Designing a minibinder against a DUF86 domain-containing protein

A tryptophan sits on a helical face of the target, a DUF86 domain-containing protein from a Candidatus Bathyarchaeota archaeon. Phenylalanines lie to one side of it, while charged residues, a tyrosine and a leucine-rich patch run along the other.

Target sequence: MKDIIETIDLSIKLLNEAFQNLKDKKFLEFKLWRVASELEYAALALSLLNDLIDFNPNINNDFQVKSIEEALIKAQNLLKEALTFINEDPKATYEKIKQTIKLIKKTKMLV

Starting binder, 90 residues: SKVQKFKAAIRKPMAAVNKLVGMVKELVGSGEDELINEMLAFLQKVTAQIIMLINQILKKIGYPDKGASALLKKAKQQQKDVNALLKKVE

Predicted complex (target, then binder):
Amino acid sequence: MKDIIETIDLSIKLLNEAFQNLKDKKFLEFKLWRVASELEYAALALSLLNDLIDFNPNINNDFQVKSIEEALIKAQNLLKEALTFINEDPKATYEKIKQTIKLIKKTKMLV
Amino acid sequence: SKVQKFKAAIRKPMAAVNKLVGMVKELVGSGEDELINEMLAFLQKVTAQIIMLINQILKKIGYPDKGASALLKKAKQQQKDVNALLKKVE
């Protein structure tokens, strides 16, 4: 569990770094790819710990990213929310991580 | 089965490692040294993460599943290849 929390915290930090460095498109693209990869790890680790591999998360896939800046802020807020549920409702945390991954992947397409 | 789903989920980040190794090799000598160093640092972390996940799967199932053991061997080879790439770039 500590490793999962640290991975989510790192992802929040990386998203803030991306927000502060929007001009360097190669670094931005890589940072977004890395965040998605870190969060895929956190989701898989959480699913192992809480037996969630068969759980079907409720994720909204019907949205459009129009602003990279707004998407990065929303992603950070989703991860902060994920941390608040991590001990009490791991399914909610898992859903928010998966939602964030989808948001990040759509955001990366705009870079 | 749940074990088979976990094993399938591990293959995705292992494929991503191979793609990123290829990207680093293409960027060597390009002058993109900061990006290359960040990619290598992430490669070291993600290869260790994959190995940890496979070990957690093996611990959870309580027996030496052939498929998971084969993935572990491949993941350790990936880590060895990343460490060799790091030395070559230095």

All structures and binding changes here come from computation, with none measured in the lab. Each mutant is built on the baseline, meaning the best design so far, and compared with it.

Problem 1. Is the A16I/F42L mutant an improvement over the baseline for binding the target? Solution. No, it is predicted to be on par. In the binder's first helix, Ile16 rests against target Trp33, as alanine does. In the second helix, Leu42 keeps the phenylalanine's contacts with target Phe30, Trp33 and Arg34 but loses Ser37 and Glu38. This suggests that the ring is dispensable, at least alongside Ile16. The starting design remains the baseline.

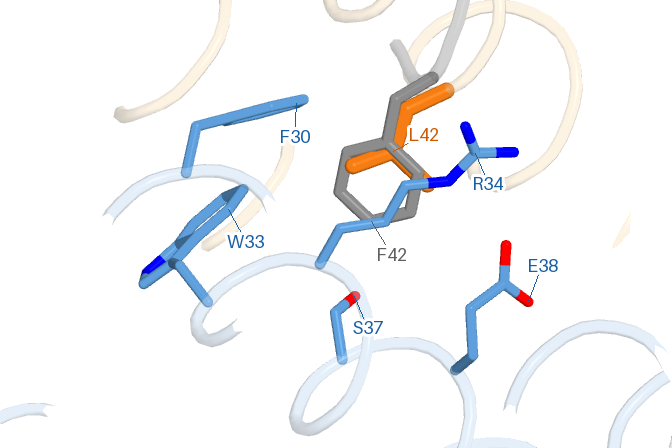
F42L is shown with the old side chain in gray, the new one in orange, and target Phe30, Trp33, Arg34, Ser37 and Glu38 in blue. Here and below, any dashes link polar atoms that lie close in one sampled model; some don't hold up in repeat predictions, and the text doesn't count them.

Problem 2. Would M52K/L53Q strengthen how the binder grips the target? Solution. No, it weakens the predicted grip. Binder position 52, in the second helix, only grazes target Asp3 and Tyr41 as either methionine or lysine. Neighboring Leu53 nestles against target Tyr41, Leu44 and Ala45, whereas glutamine loses Ala45 and hydrogen-bonds to the Tyr41 backbone. The salt bridges from binder Lys5 and Glu32 to target Asp54 and Lys26, respectively, also disappear.

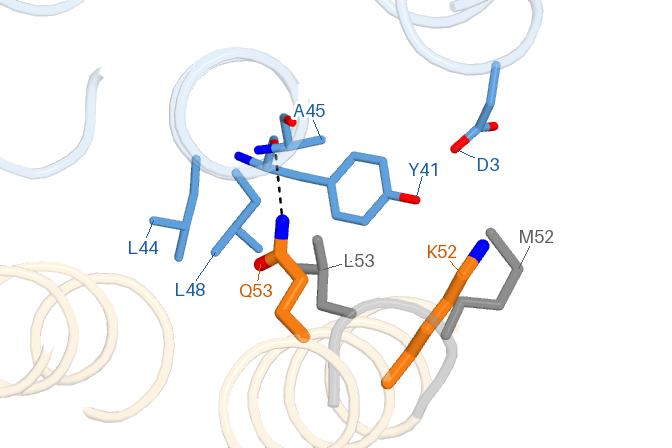
M52K/L53Q is shown with target Asp3, Tyr41, Leu44, Ala45 and Leu48.

Problem 3. Is L53Q alone harmful or helpful to the complex? Solution. Harmful, by prediction. Binder Gln53 again trades contact with target Ala45 for a hydrogen bond to the Tyr41 backbone, and binder Lys2, Phe6 and Ala9 lose some packing. This substitution is thus enough to cause a setback without M52K. The likely reason is that a polar amide pays a price for leaving water that this hydrophobic patch does not repay.

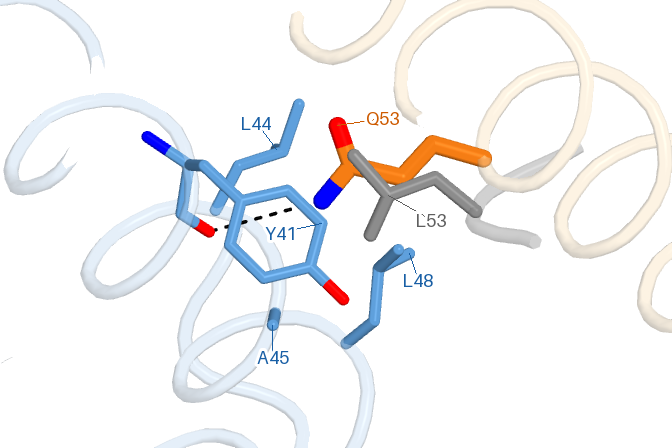
L53Q is shown with target Tyr41, Leu44, Ala45 and Leu48.

Problem 4. Does binding get worse or better with Q49K/M52S? Solution. Worse, most likely, going by the prediction. Gln49, in the binder's second helix, hydrogen-bonds to target Glu38 and lies against Tyr41. Lysine keeps the Tyr41 contact, forms a salt bridge with Glu38 and hydrogen-bonds to target Thr7. Binder Ser52 loses the methionine's faint contacts. The lysine looks well matched, so the contacts do not readily explain the decline, and neither substitution can be singled out.

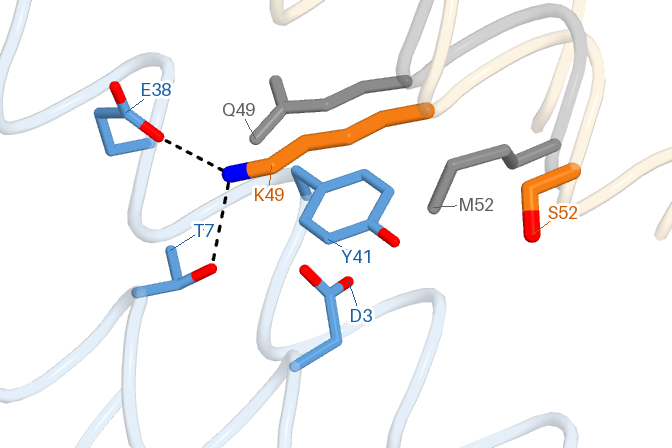
Q49K/M52S is shown with target Asp3, Thr7, Glu38 and Tyr41.

Problem 5. F42W: keep or toss, as far as binding goes? Solution. Toss; predicted binding worsens. Binder Trp42 still meets target Trp33, Arg34 and Ser37 but loses Phe30 and Glu38, while binder Glu34 and Leu35 come away from target Phe27. The larger ring may be too bulky here, easing the start of the second helix off the surface.

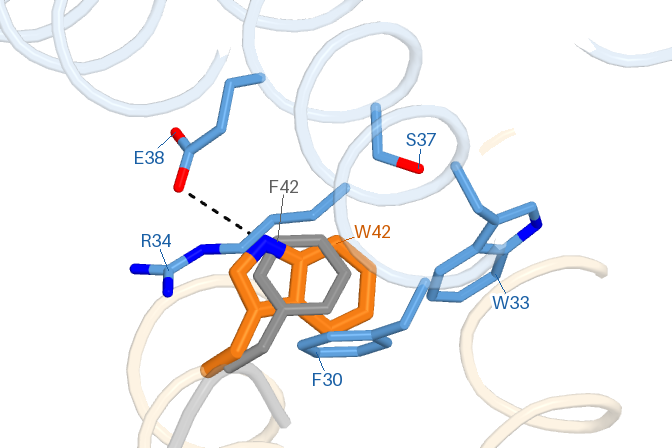
F42W is shown with target Phe30, Trp33, Arg34, Ser37 and Glu38.

Problem 6. Is the F6Y mutant an improvement over the baseline? Solution. Yes, a predicted improvement. Phe6, in the binder's first helix, sits against target Leu44, Leu48 and Ile53, and tyrosine retains Leu48 and Ile53. No added contact accounts for the gain, though a hydroxyl may suit the border between this hydrophobic patch and the target's polar loop. F6Y joins the baseline.

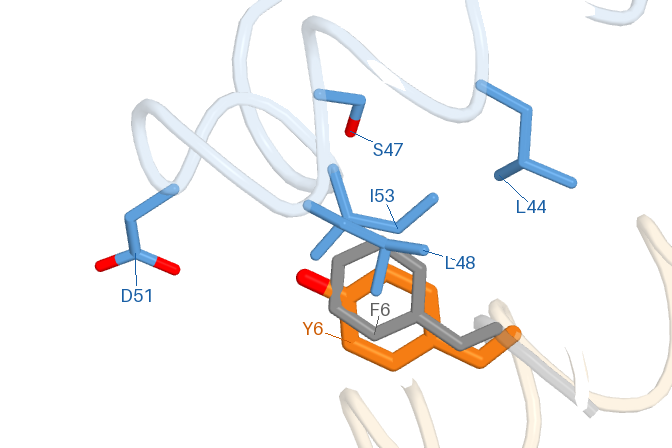
F6Y is shown with target Leu44, Ser47, Leu48, Asp51 and Ile53.

Problem 7. Would I10L strengthen the binder's grip? Solution. No, modelled binding stays roughly where it is. Ile10, in the binder's first helix, only brushes target Leu44, and leucine makes no lasting contact, although binder Tyr6 regains Leu44. Exchanging similar side chains at the margin of the interface seems to matter little. The baseline keeps Ile10.

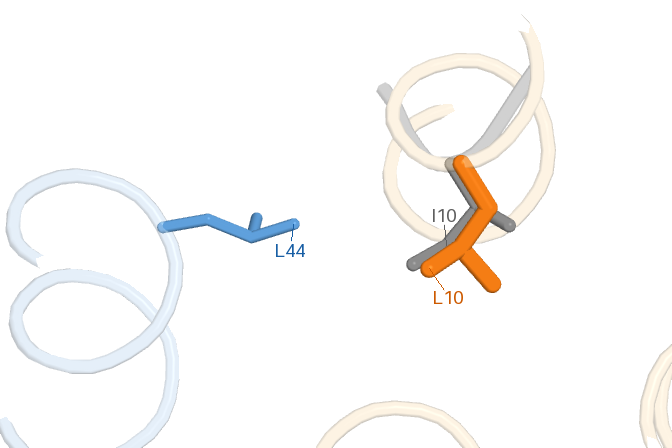
I10L is shown with target Leu44.

Problem 8. Is I10W/L20F harmful or helpful to the complex? Solution. Very harmful, as computed. Both substitutions lie in the binder's first helix. Trp10 makes fuller contact with target Leu44, but Phe20 touches only target Trp33, where leucine also reaches Phe30. Binder Glu34, Leu35 and Glu38 all lose target Phe27. Added bulk plausibly disturbs how the helices sit, though either substitution could be responsible.

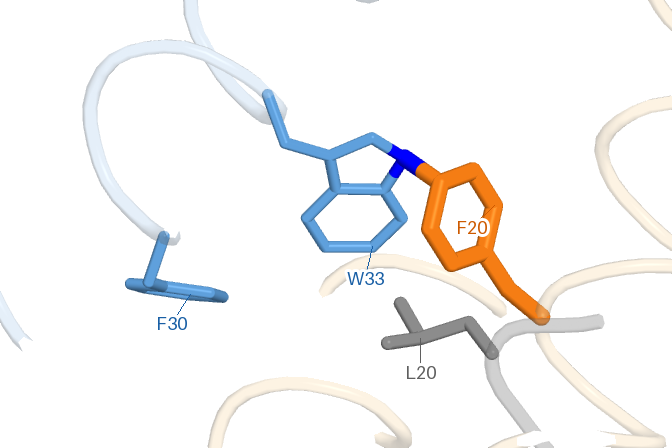
L20F is shown with target Phe30 and Trp33.

Problem 9. Does binding get worse or better with P13R? Solution. Better, according to the prediction. Pro13, in the binder's first helix, has no stable contact with the target. Arginine reaches across to hydrogen-bond to the backbone of target Ser37 and lie against Tyr41. Binder Tyr6 picks up target Leu44, while binder Gln49 loses its hydrogen bond to target Glu38. Both the longer reach and the removal of a helix-straining proline could contribute. P13R is carried forward.

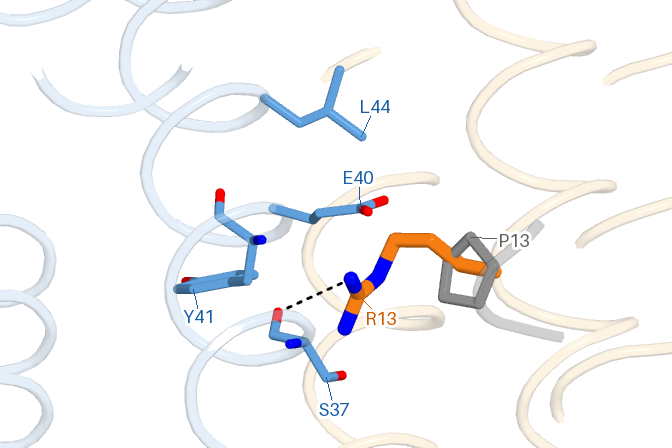
P13R is shown with target Ser37, Glu40, Tyr41 and Leu44.

Problem 10. K2L/A16R: keep or toss? Solution. Toss; binding is expected to worsen. Lys2, at the start of the binder's first helix, forms a salt bridge with target Asp51 and touches Ile53 and Asp54, whereas leucine keeps only Ile53. Binder Arg16 replaces a glancing contact with target Trp33 by a salt bridge to Glu40, but comes near the target's positive Lys105. The lost charge pair, the repulsion or both may outweigh the gains.

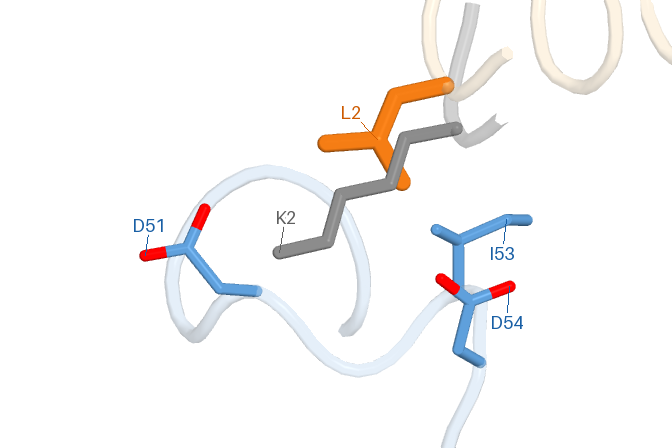
K2L is shown with target Asp51, Ile53 and Asp54.

Problem 11. Is the E38Y/F42A mutant an improvement over the baseline? Solution. Yes, it improves predicted binding. In the second helix, the binder's own Glu38 touches only target Phe27. Tyrosine spreads over target Phe27, Phe30, Lys31 and Arg34, and hydrogen-bonds to that arginine. A turn away, binder Ala42 keeps just Phe30 and Arg34 of the phenylalanine's target partners. The small residue may make room for the new ring, but neither substitution is tested alone. Both enter the baseline.

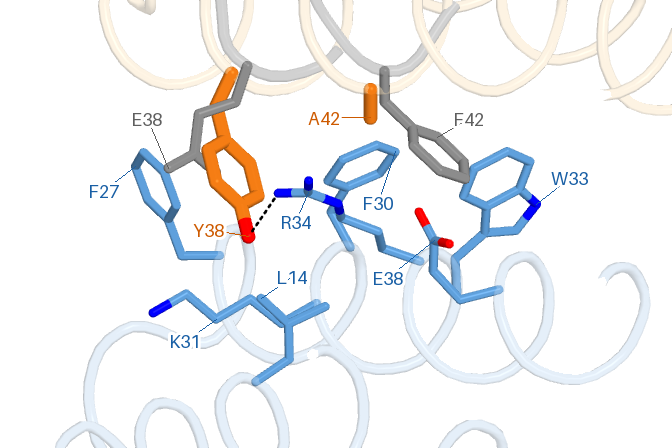
E38Y/F42A is shown with target residues including Phe27, Phe30, Lys31, Trp33 and Arg34.

Problem 12. Would Q49T strengthen the hold on the target? Solution. No, the modelled hold weakens. In this baseline, binder Gln49 once more hydrogen-bonds to target Glu38. Threonine stays against target Tyr41 but drops that bond, probably because it is too short. Binder Tyr38 also loses its hydrogen bond to target Arg34, and binder Met52 leaves Tyr41.

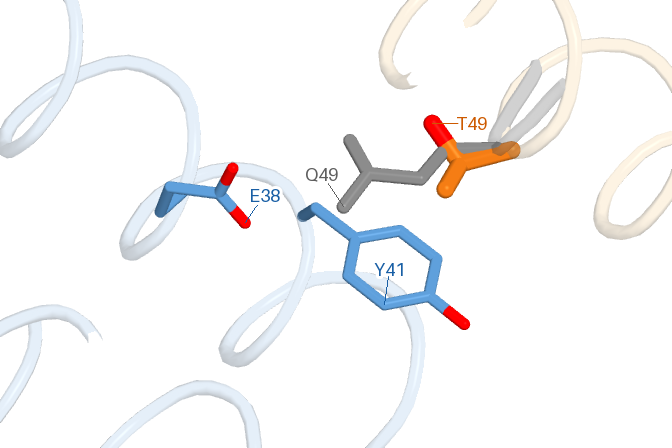
Q49T is shown with target Glu38 and Tyr41.

Problem 13. Is R13S harmful or helpful to the complex? Solution. It is predicted to be harmful. Binder Ser13 reaches neither the backbone of target Ser37 nor Tyr41, and binder Tyr38 loses its packing against target Arg34. Since serine also avoids a proline in the helix, the result suggests that the arginine side chain has value of its own.

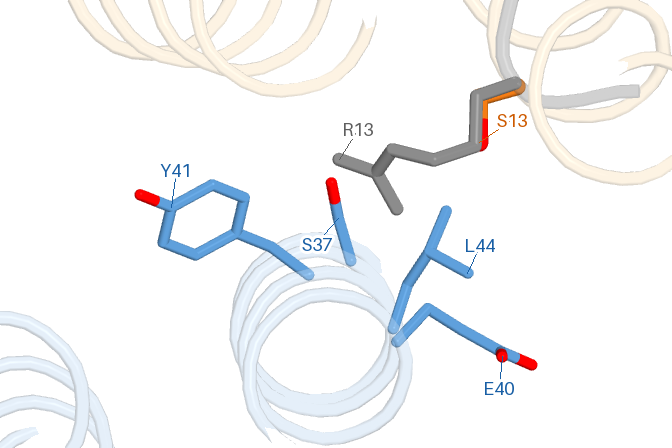
R13S is shown with target Ser37, Glu40, Tyr41 and Leu44.

Problem 14. Does binding get worse or better with Y6V/Q49V? Solution. Far worse, the prediction indicates. In the baseline, binder Tyr6 covers target Leu44, Leu48 and Ile53 and hydrogen-bonds to the Ser47 backbone, while valine retains only Ile53. Binder Val49 touches target Tyr41 but cannot hydrogen-bond to Glu38, and binder Tyr38 lets go of target Arg34. Shortening side chains at separate parts of the interface probably compounds the damage, though their shares are unknown.

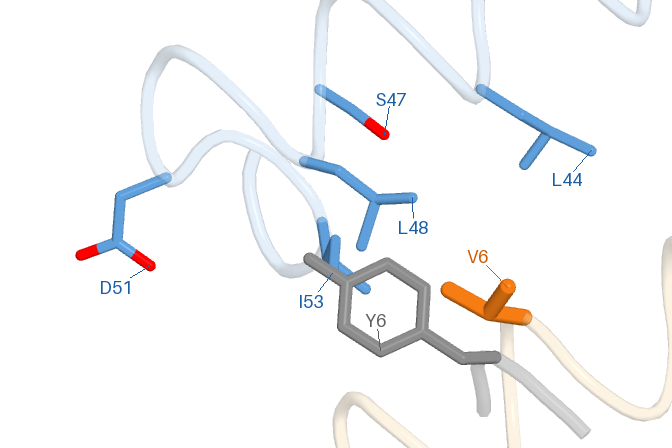
Y6V is shown with target Leu44, Ser47, Leu48, Asp51 and Ile53.

Problem 15. E34F/Q56Y: keep or toss? Solution. Toss; computed binding worsens sharply. Early in the binder's second helix, Phe34 touches target Phe27, as glutamate does. Near the other end, Gln56 only skims target Leu48, whereas tyrosine presses against Leu48 and Ile53. The binder shifts on the target: its Lys2 and Lys5 lose target Ile53, and target Asp54 pairs with Lys2 instead of Lys5. The new tyrosine may crowd an occupied patch, although E34F could also contribute.

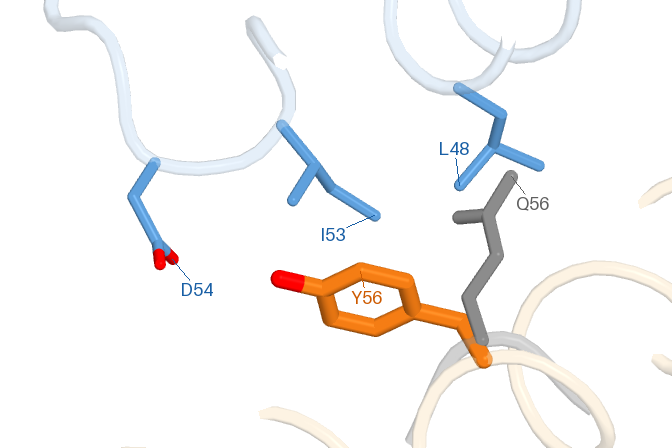
Q56Y is shown with target Leu48, Ile53 and Asp54, with the old binder superimposed on the new pose.

Problem 16. Is the K5E/Q49H mutant an improvement over the baseline? Solution. No, it is a predicted step backward. Lys5, in the binder's first helix, leans on target Ile53 and forms a salt bridge with Asp54. Glutamate hardly reaches either and has the same charge as the aspartate. Binder His49 keeps target Tyr41 but lacks the hydrogen bond to Glu38. Each substitution removes a polar link to a target acid, so either may be costly.

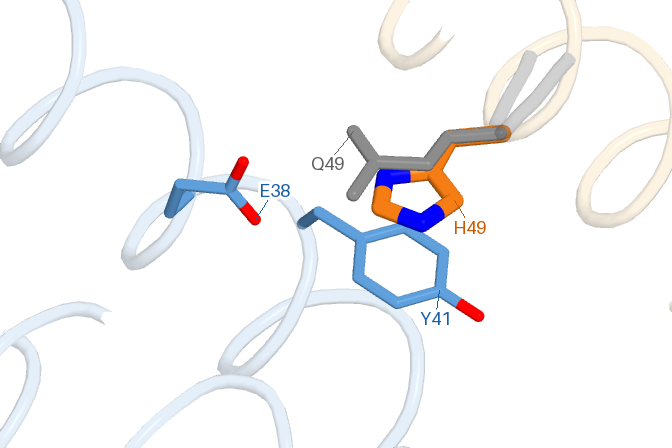
Q49H is shown with target Glu38 and Tyr41.

Problem 17. Would V46W/Q49L strengthen the binder's grip? Solution. No, the grip is expected to weaken. Val46, in the binder's second helix, lightly touches target Trp33 and Ser37. Tryptophan covers those along with Arg34, Glu38 and Tyr41, and hydrogen-bonds to Glu38. However, binder Leu49 gives up the glutamine's bond to that same acid, binder Arg13 loses its bond to target Ser37, and binder Glu32 loses its salt bridge with target Lys26. The broad new contact apparently fails to make up for these losses.

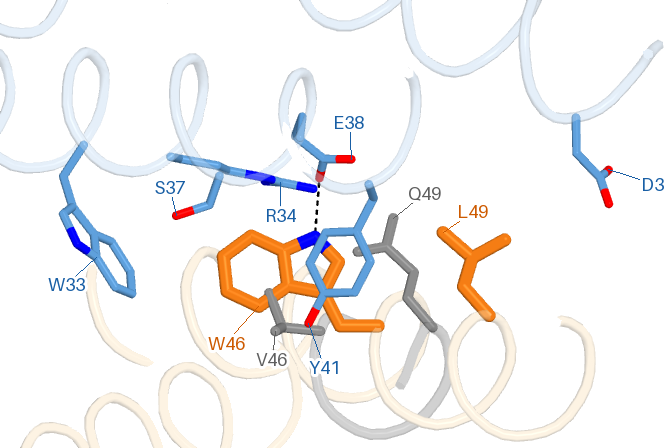
V46W/Q49L is shown with target Asp3, Trp33, Arg34, Ser37, Glu38 and Tyr41.

Problem 18. Is A68L harmful or helpful to the complex? Solution. Neither; the prediction is roughly neutral. Position 68 lies in the binder's third helix, where neither alanine nor leucine engages the target. Binder Tyr38 loses its packing against target Arg34, with no evident cost. The baseline keeps Ala68.

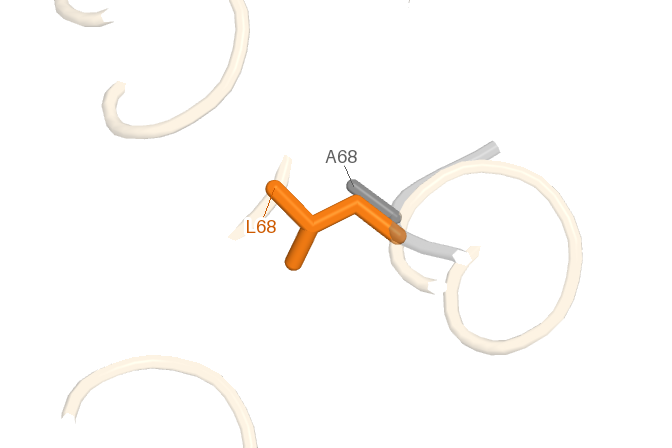
A68L is shown with no target residue near enough to draw.

The best design overall is the mutant from Problem 11, which carries F6Y/P13R/E38Y/F42A relative to the start. It is predicted to bind far better than the starting design, and its interface is modelled with confidence.

Final sequence: SKVQKYKAAIRKRMAAVNKLVGMVKELVGSGEDELINYMLAALQKVTAQIIMLINQILKKIGYPDKGASALLKKAKQQQKDVNALLKKVE

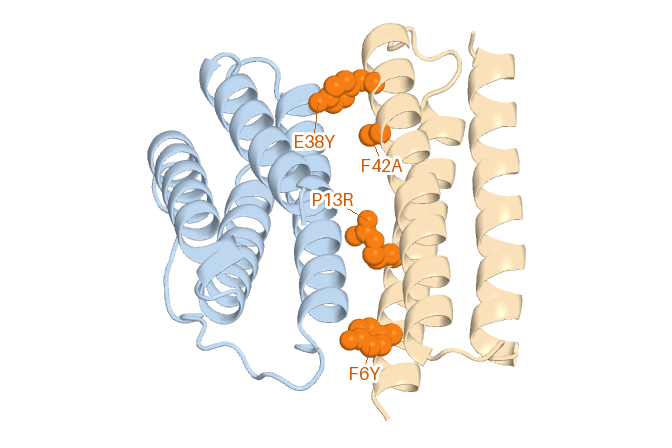
The whole final complex is shown with the target in pale blue, the binder in pale orange, and the side chains that differ from the start as orange spheres.

What does this target want from a binder? At the end formed by target Leu44, Leu48 and Ile53, the predictions favor tyrosine at binder position 6 and hydrophobic leucine at 53, with Ile57 alongside. Binder Lys2 and Lys5 complement target Asp51 and Asp54, although each is replaced only together with another substitution.

In the middle, the predictions favor long side chains that lie against target Tyr41 while making a hydrogen bond: binder Arg13 to the target's Ser37 backbone, and binder Gln49 to target Glu38. Every mutant that replaces Gln49 fares worse, though only Q49T isolates the position. Near target Phe27, Phe30 and Trp33, the favored arrangement is binder Tyr38 paired with a small Ala42, amid hydrophobic contacts from binder Leu20, Leu35 and Met39.

The predictions argue against a polar residue at binder position 53, short side chains at 13 and 49, and tryptophan at 42. They also disfavor the combinations that put large rings at 10 and 20, at 34 and 56, or at 46, where new contacts come with the loss of existing ones.